# A helical minibinder against a Sel1 repeat protein

The target was a Sel1 repeat family protein from Caballeronia sordidicola, possibly a single domain of it: MQIGIDKHPALRVTYALSLFAGTGGDSDSELANRILIDVLKDENAQDKLKGLSAAALGDSARLGRGEALDVELAKARYEMAFGFGHREAAQTLALYWENRWGCTASGDSVPNRAIAQKWYKRCGENNQKILQTASPIAS

The starting design was a minibinder of 67 residues: SEEFYERAYFLLKNIFFIAKEYPEVYPFLIKELESFLIFLEELEDDSEQMQNVKRIAKKLLEYIKNQ

Predicted structure:
Amino acid sequence: MQIGIDKHPALRVTYALSLFAGTGGDSDSELANRILIDVLKDENAQDKLKGLSAAALGDSARLGRGEALDVELAKARYEMAFGFGHREAAQTLALYWENRWGCTASGDSVPNRAIAQKWYKRCGENNQKILQTASPIAS
Amino acid sequence: SEEFYERAYFLLKNIFFIAKEYPEVYPFLIKELESFLIFLEELEDDSEQMQNVKRIAKKLLEYIKNQ
């Protein structure tokens, strides 16, 4: 048993994602979700991996993949992903507030473009210091 | 199904991200990509989408091996 390999968060994330794709002949989305939750709890996992894990778990809640469809949980997980520096989550959240996920558990969601616009701006803010671009939204 | 190709692209995209950030795991990424390619060949899917997935996986494998 290779201890360092089995405990490396990047390899655990890779394995979880392969379970979603069915690469082992066993598509076990419940197991994949459990692995990703464990990565979020791992104090040795870097924020970039935690962000990716939270976003993938957001997808699971949004799609009902290995767990029940839960739009509010999906939203919370994408917010967590953004908090870990996963910039793509801001765009996903903007699409939520524009009612563009296409899957609403309530069926009553109304677009809120003011909140969506705040999330689009936050996507651009993460790039502004590095890129020196004029468009904070065009990431 | 269409969902399979999306999940395959997501896997490959994230292997690339991991390869750029964590070179210490290259031997295991190589093993994962080789296993994935074998799995894809066993599906006997001749669609253009499958050909694209295989092409990307092979290029990613070459990239990692040449680092």
């Amino acid at each position: 048993m290779q201890i360092g390999i089995d405990k490396h968060p990047a390899l655990r994330v890779t394995y979880a994602l392969s379970l979603f794709a069915g690469t082992g002949g066993d598509s076990d989305s419940e197991l994949a979700n459990r692995i990703l939750i464990d990565v979020l709890k791992d104090e040795n996992a870097q924020d970039k991996l935690k962000g990716l894990s939270a976003a993938a778990l957001g997808d699971s809640a949004r799609l009902g993949r290995g767990e029940a469809l839960d739009v509010e949980l999906a939203k919370a997980r994408y917010e967590m992903a953004f908090g870990f520096g996963h910039r793509e989550a801001a765009q996903t959240l903007a699409l939520y507030w524009e009612n563009r996920w296409g899957c609403t558990a309530s069926g009553d969601s109304v677009p809120n473009r003011a909140i969506a616009q705040k999330w689009y701006k936050r996507c651009g803010e993460n790039n502004q210091k590095i890129l020196q671009t004029a468009s904070p939204i065009a990431s | 199904s269409e969902e399979f190709y999306e999940r395959a692209y997501f896997l490959l995209k994230n292997i690339f991200f991991i390869a750029k950030e964590y070179p210490e795991v290259y031997p295991f990424l190589i093993k994962e990509l080789e296993s994935f390619l074998i799995f894809l060949e066993e599906l006997e899917d001749d669609s253009e989408q499958m050909q694209n997935v295989k092409r990307i996986a092979k290029k990613l494998l070459e990239y990692i091996k040449n680092q």

## The site

The binder laid two helices and their connecting loop against a largely nonpolar surface. Its first helix met target L17, S18, F20 and A21 and reached across to K48 and L52. The loop sat by target H8, A10, Q46 and L49, and the second helix ran past target I5, L11, T14 and T23.

Every structure and every effect on binding here was computed, not measured. Each mutant was built from and compared with the template, meaning the best design up to that point, and mutations always refer to the binder.

## Around target T14 and L17

E32->Q was predicted to improve binding greatly. On the second helix, the glutamate had simply rested against target T14, whereas the glutamine hydrogen-bonded to both its side chain and its backbone. An amide can donate hydrogen bonds and costs less to bury than a carboxylate, which may explain the gain. This mutant became the template.

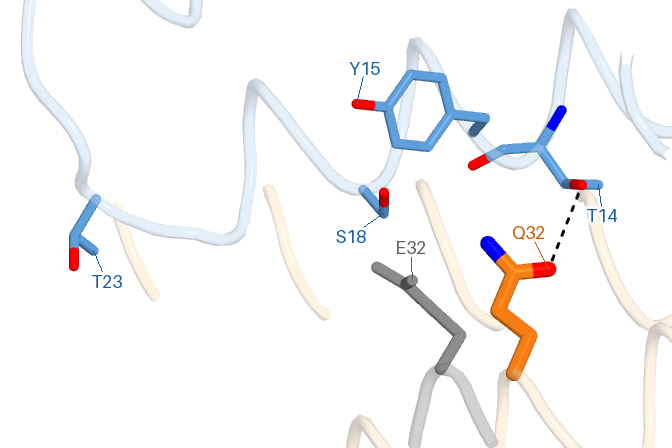
E32->Q near target T14, Y15, S18 and T23, with the old side chain gray, the new one orange and the target's residues blue. Each close-up shows one of several predicted models, with close polar atoms joined by dashes; the text counts only contacts that most of the models share.

The predicted outcome of E6->A + L12->I was no real change in binding. Neither of these first-helix positions held a steady contact with the target, before or after. The template stayed as it was.

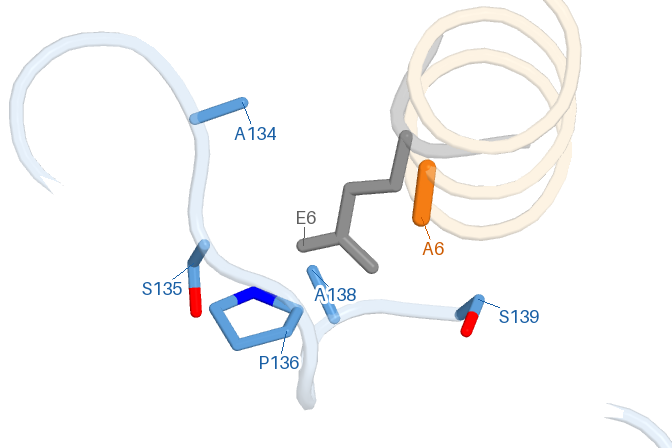
E6->A, shown with target A134, S135, P136, A138 and S139.

Introduced into the binder, F10->S + F28->Y gave a modelled affinity that was badly compromised. The tyrosine still touched target L11, but the serine lost the phenylalanine's contact with target L17. Uncovering that leucine was a plausible cause, though the two mutations were not separated.

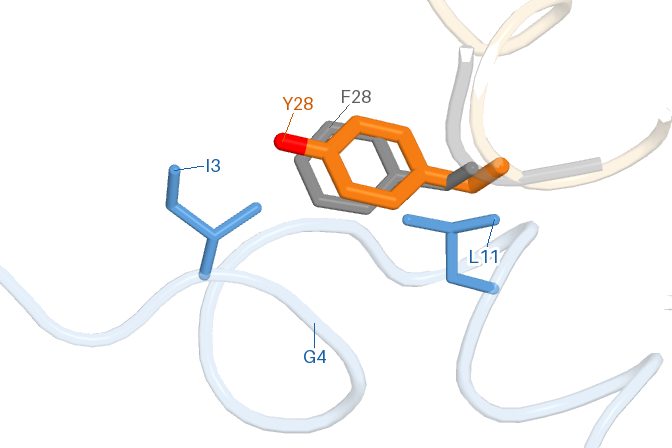
F28->Y beside target I3, G4 and L11.

There was reason to expect that L11->E + E24->K made binding much weaker. No reliable complex emerged. In the template, binder L11 lay against target L17 and S18, an awkward place for a charge, and binder E24 hydrogen-bonded to target H8. Either change could have been responsible.

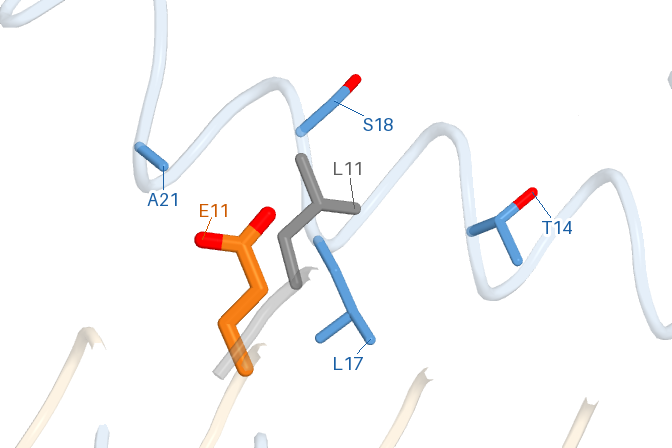
L11->E among target T14, L17, S18 and A21.

In silico, the affinity of I15->Y + E21->N declined steeply relative to the template. The tyrosine traded target T14 for L17 and a hydrogen bond to S18, while the asparagine replaced a salt bridge to target K48 with a hydrogen bond. The binder shifted, and its R7 left target F20. New contacts elsewhere apparently did not compensate.

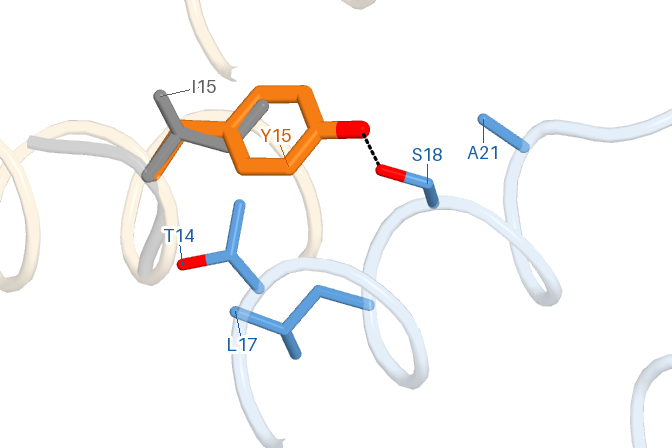
I15->Y with target T14, L17, S18 and A21, the old binder laid onto the new pose.

## The loop and its flanking helices

With F17->P + Y22->I in place, the binder was expected to bind far worse. The model could not place it with confidence. Proline may have disrupted the first helix where F17 had met target K48, and isoleucine may have been too small for the loop tyrosine's spot among target H8, A10, Q46 and L49.

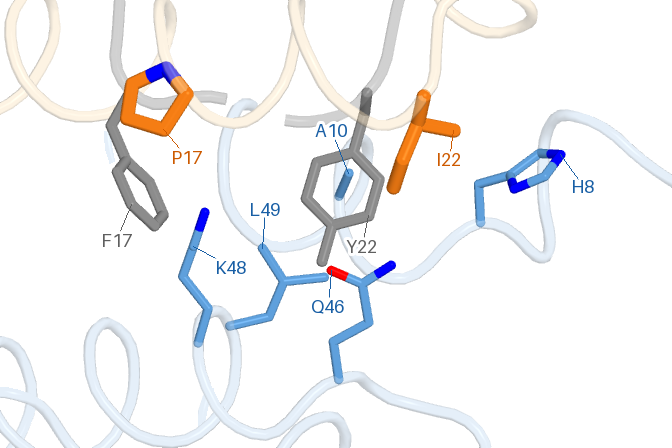
Y22->I and F17->P with target H8, A10, Q46, K48 and L49.

Q32->F was predicted to impair binding. The ring settled against target S18, and both hydrogen bonds to target T14 disappeared. With glutamine now ahead of both glutamate and phenylalanine, this position seemed to favor a neutral hydrogen-bonding side chain.

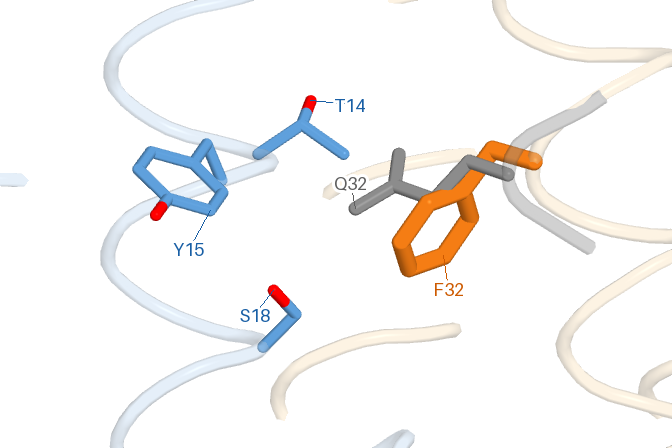
Q32->F near target T14, Y15 and S18.

The computed outcome of F10->R + E21->R was a large loss of binding. The binder adopted a different pose, with R10 forming a salt bridge to target D26 and R21 only grazing target A21. The original site may have become unfavorable because one positive charge faced the nonpolar target L17 and the other faced target K48.

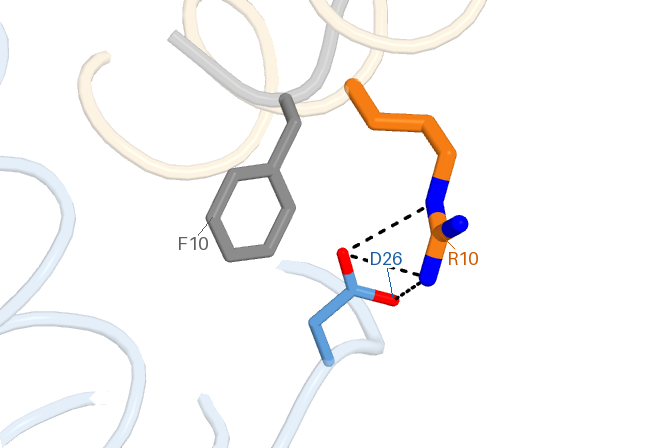
F10->R with target D26, the old binder laid onto the new pose.

Introduced together, L12->V + L29->I sharply reduced the predicted affinity. Position 12 still had no steady target contact, and I29 actually met target L11 and T14 more fully than the leucine had. The contacts did not explain the loss. Both new residues are beta-branched and may have strained the binder's helices.

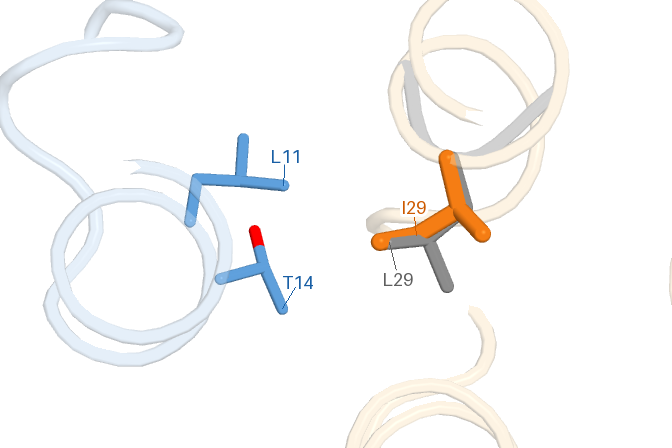
L29->I beside target L11 and T14.

L11->Y + Y22->W was expected to make binding much weaker. The tyrosine extended beyond target L17 and S18 to A21 and T23, but binder F4 lost target A21, and binder R7 stopped resting against F20 and A21. The tryptophan kept the loop's neighbors without the hydrogen bond to target Q46. The extra bulk may have pushed the first helix away.

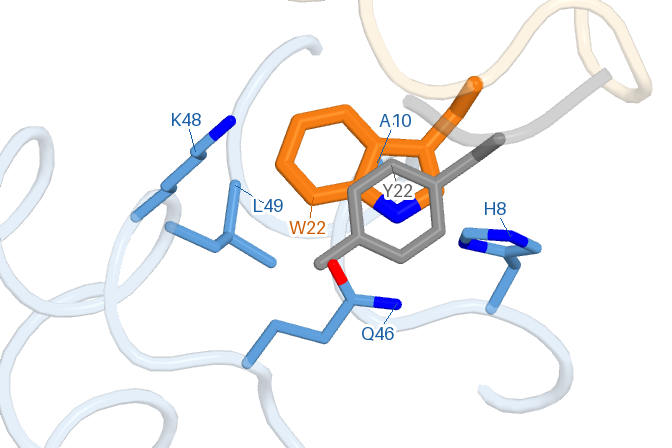
Y22->W among target H8, A10, Q46, K48 and L49.

## The target's N-terminus and the patch around L49

In silico, the affinity of F4->Q + F28->D improved over the template. On the first helix, Q4 hydrogen-bonded to the backbone of target A21, which the phenylalanine had merely touched. D28 stayed against target L11. Binder L29 closed in on target L11 and T14, and binder Q32 moved its backbone hydrogen bond from target T14 to L11. The smaller aspartate may have let the second helix settle closer, but neither mutation was tested alone. Both entered the template.

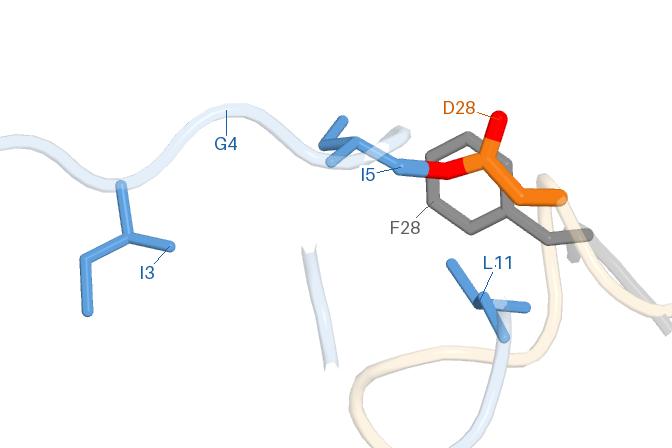
F28->D near target I3, G4, I5 and L11.

Carrying L11->M + D28->E, the binder was predicted to bind worse. Both longer side chains kept their partners, and the methionine added target A21. However, binder R7 lost target A21 and binder L29 lost target L11, suggesting that the added length disturbed their neighbors.

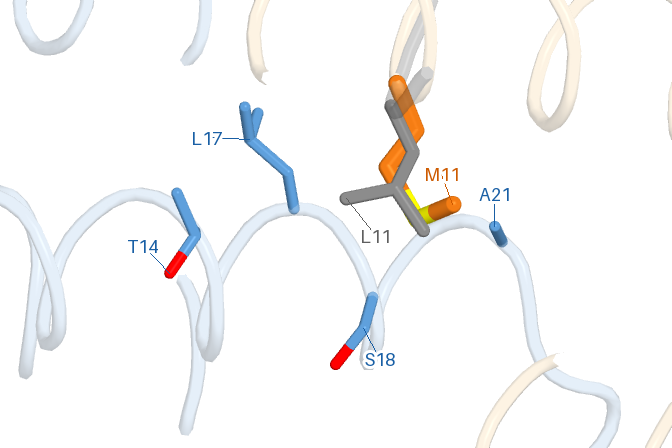
L11->M among target T14, L17, S18 and A21.

F17->I + Y22->F was predicted to improve binding. I17 met target L52 instead of K48. F22 gave up the hydrogen bond to target Q46 but kept all the tyrosine's neighbors and added K48. Binder I18 also reached target L52, though it left A10 and T14, and binder D28 formed a salt bridge with target K7. A better nonpolar fit may have been responsible, and the pair was carried into the template.

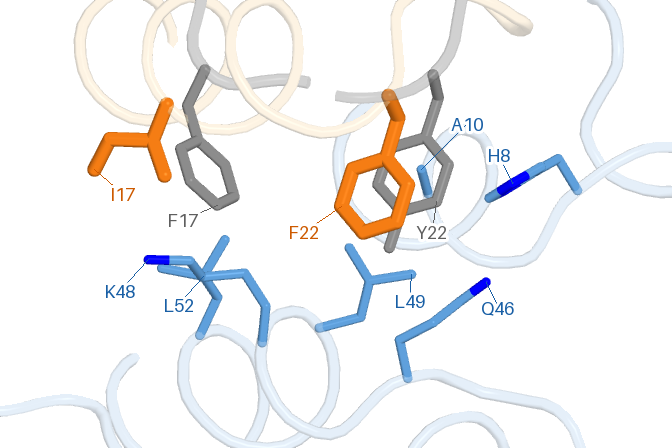
Y22->F and F17->I with target H8, A10, Q46, K48, L49 and L52.

The modelled outcome of D28->W + K31->Y was a loss of binding. The tryptophan touched target I5 and L11 but gave up I3, G4 and the salt bridge to K7. The tyrosine lost the lysine's contact with target I3, and binder Q32 lost a hydrogen bond to that residue's backbone. Together, the rings seemed to loosen the hold on the target's N-terminus.

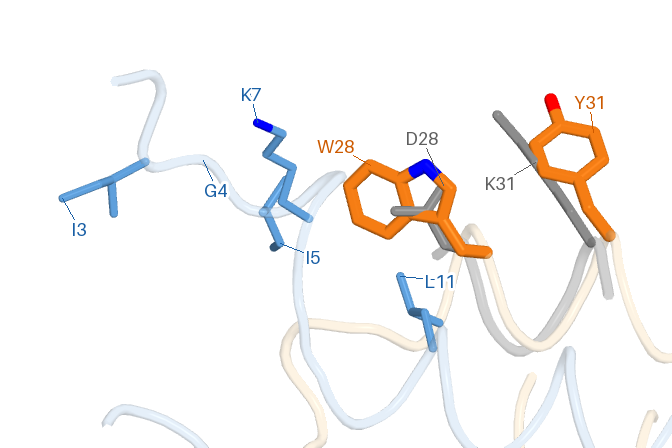
D28->W and K31->Y with target I3, G4, I5, K7 and L11.

## The middle and rim of the interface

Introduced alone, L29->H gave a severely compromised predicted affinity. No dependable pose was found. The leucine had lain against target L11 and T14, and a polar, rigid ring presumably fitted that space poorly.

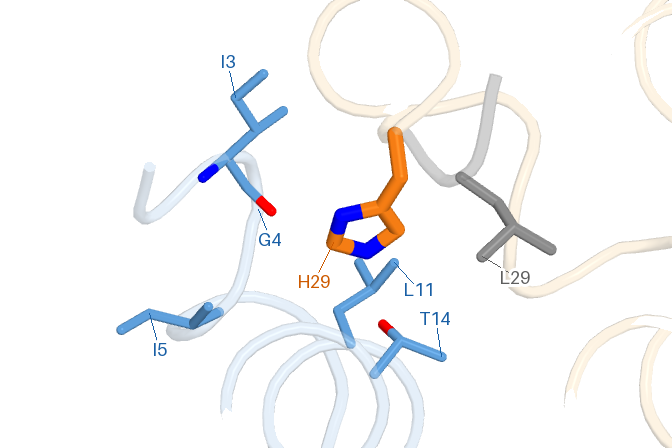
L29->H with target I3, G4, I5, L11 and T14, the mutant laid onto the earlier design's pose.

There was reason to expect much weaker binding from F22->A + L29->Y. The binder again lacked a convincing placement. Alanine removed the ring that spanned target H8, A10, Q46, K48 and L49, while tyrosine added bulk beside target L11 and T14. Their separate effects remained unknown.

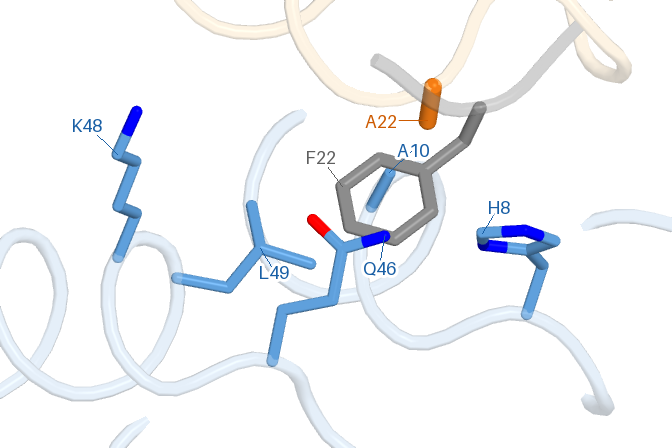
F22->A with target H8, A10, Q46, K48 and L49.

In silico, the affinity of L43->M was on par with the template. This residue, in a loop beyond the second helix, had only brushed target T23, and the methionine made no lasting contact. The template was retained.

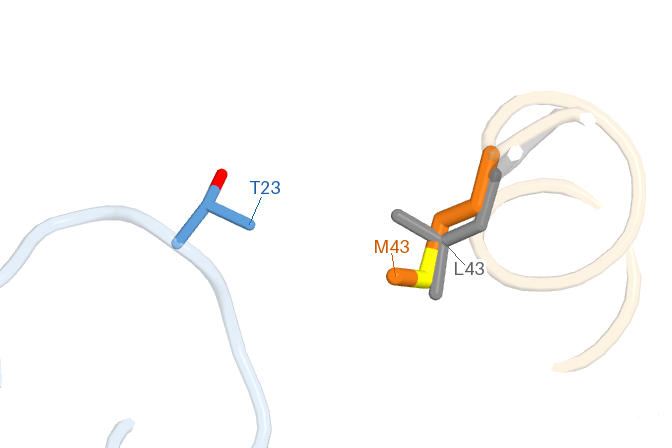
L43->M near target T23.

With I18->T in place, the binder was expected to bind worse. The isoleucine had nestled among target V13, L49 and L52, whereas the threonine only skimmed target A10 and T14. Binder I17 also lost target L52. A smaller, polar residue apparently left this hydrophobic patch underfilled, despite a restored salt bridge between binder E21 and target K48.

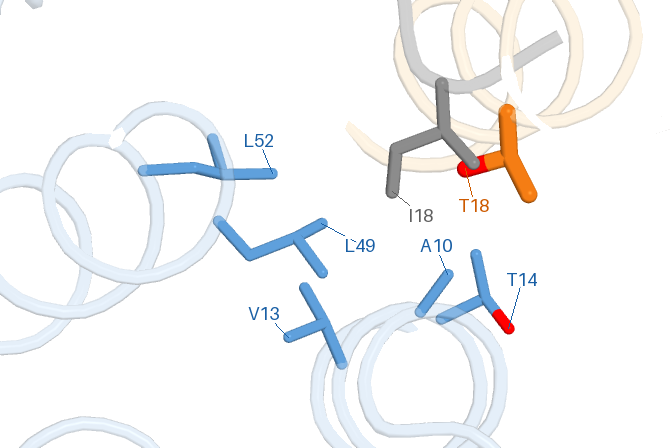
I18->T among target A10, V13, T14, L49 and L52.

## What the target wants

The best design combined E32->Q, F4->Q + F28->D and F17->I + Y22->F. It had a confidently modelled interface and was predicted to bind far better than the start.

Its sequence was: SEEQYERAYFLLKNIFIIAKEFPEVYPDLIKQLESFLIFLEELEDDSEQMQNVKRIAKKLLEYIKNQ

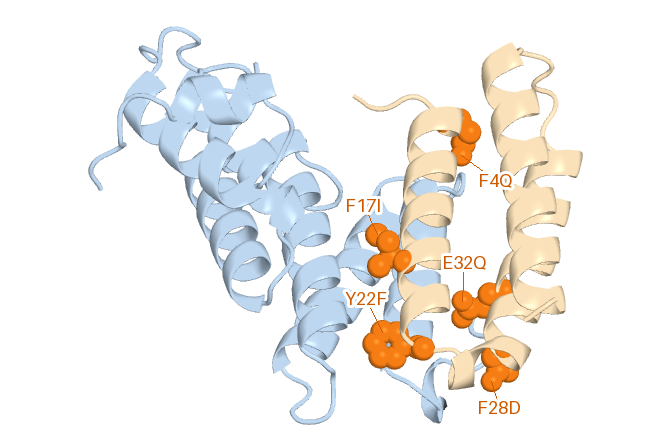
The whole final complex, with the target pale blue, the binder pale orange and the side chains that differ from the start as orange spheres.

The predictions favored a nonpolar center of well-matched size. Binder F10 and L11 covered target L17, binder I17 and I18 served the patch formed by target V13, L49 and L52, and binder F22 lay between target H8 and K48. Binder L29 met target L11 and T14, and every mutant that replaced it fared far worse.

Around that center, they favored polar side chains with specific partners: binder Q32 for target T14 and the nearby backbone, a short acidic D28 for target K7, and Q4 for the backbone of target A21. Binder positions 6 and 43 appeared tolerant.

They disfavored polar residues at binder 18 and 29 and a ring at 32. On the weaker evidence of paired mutations, they also argued against polar or charged residues at 10 and 11, extra bulk at 11, 15 and 28, proline at 17, a positive charge facing target K48, and removing the ring at 22.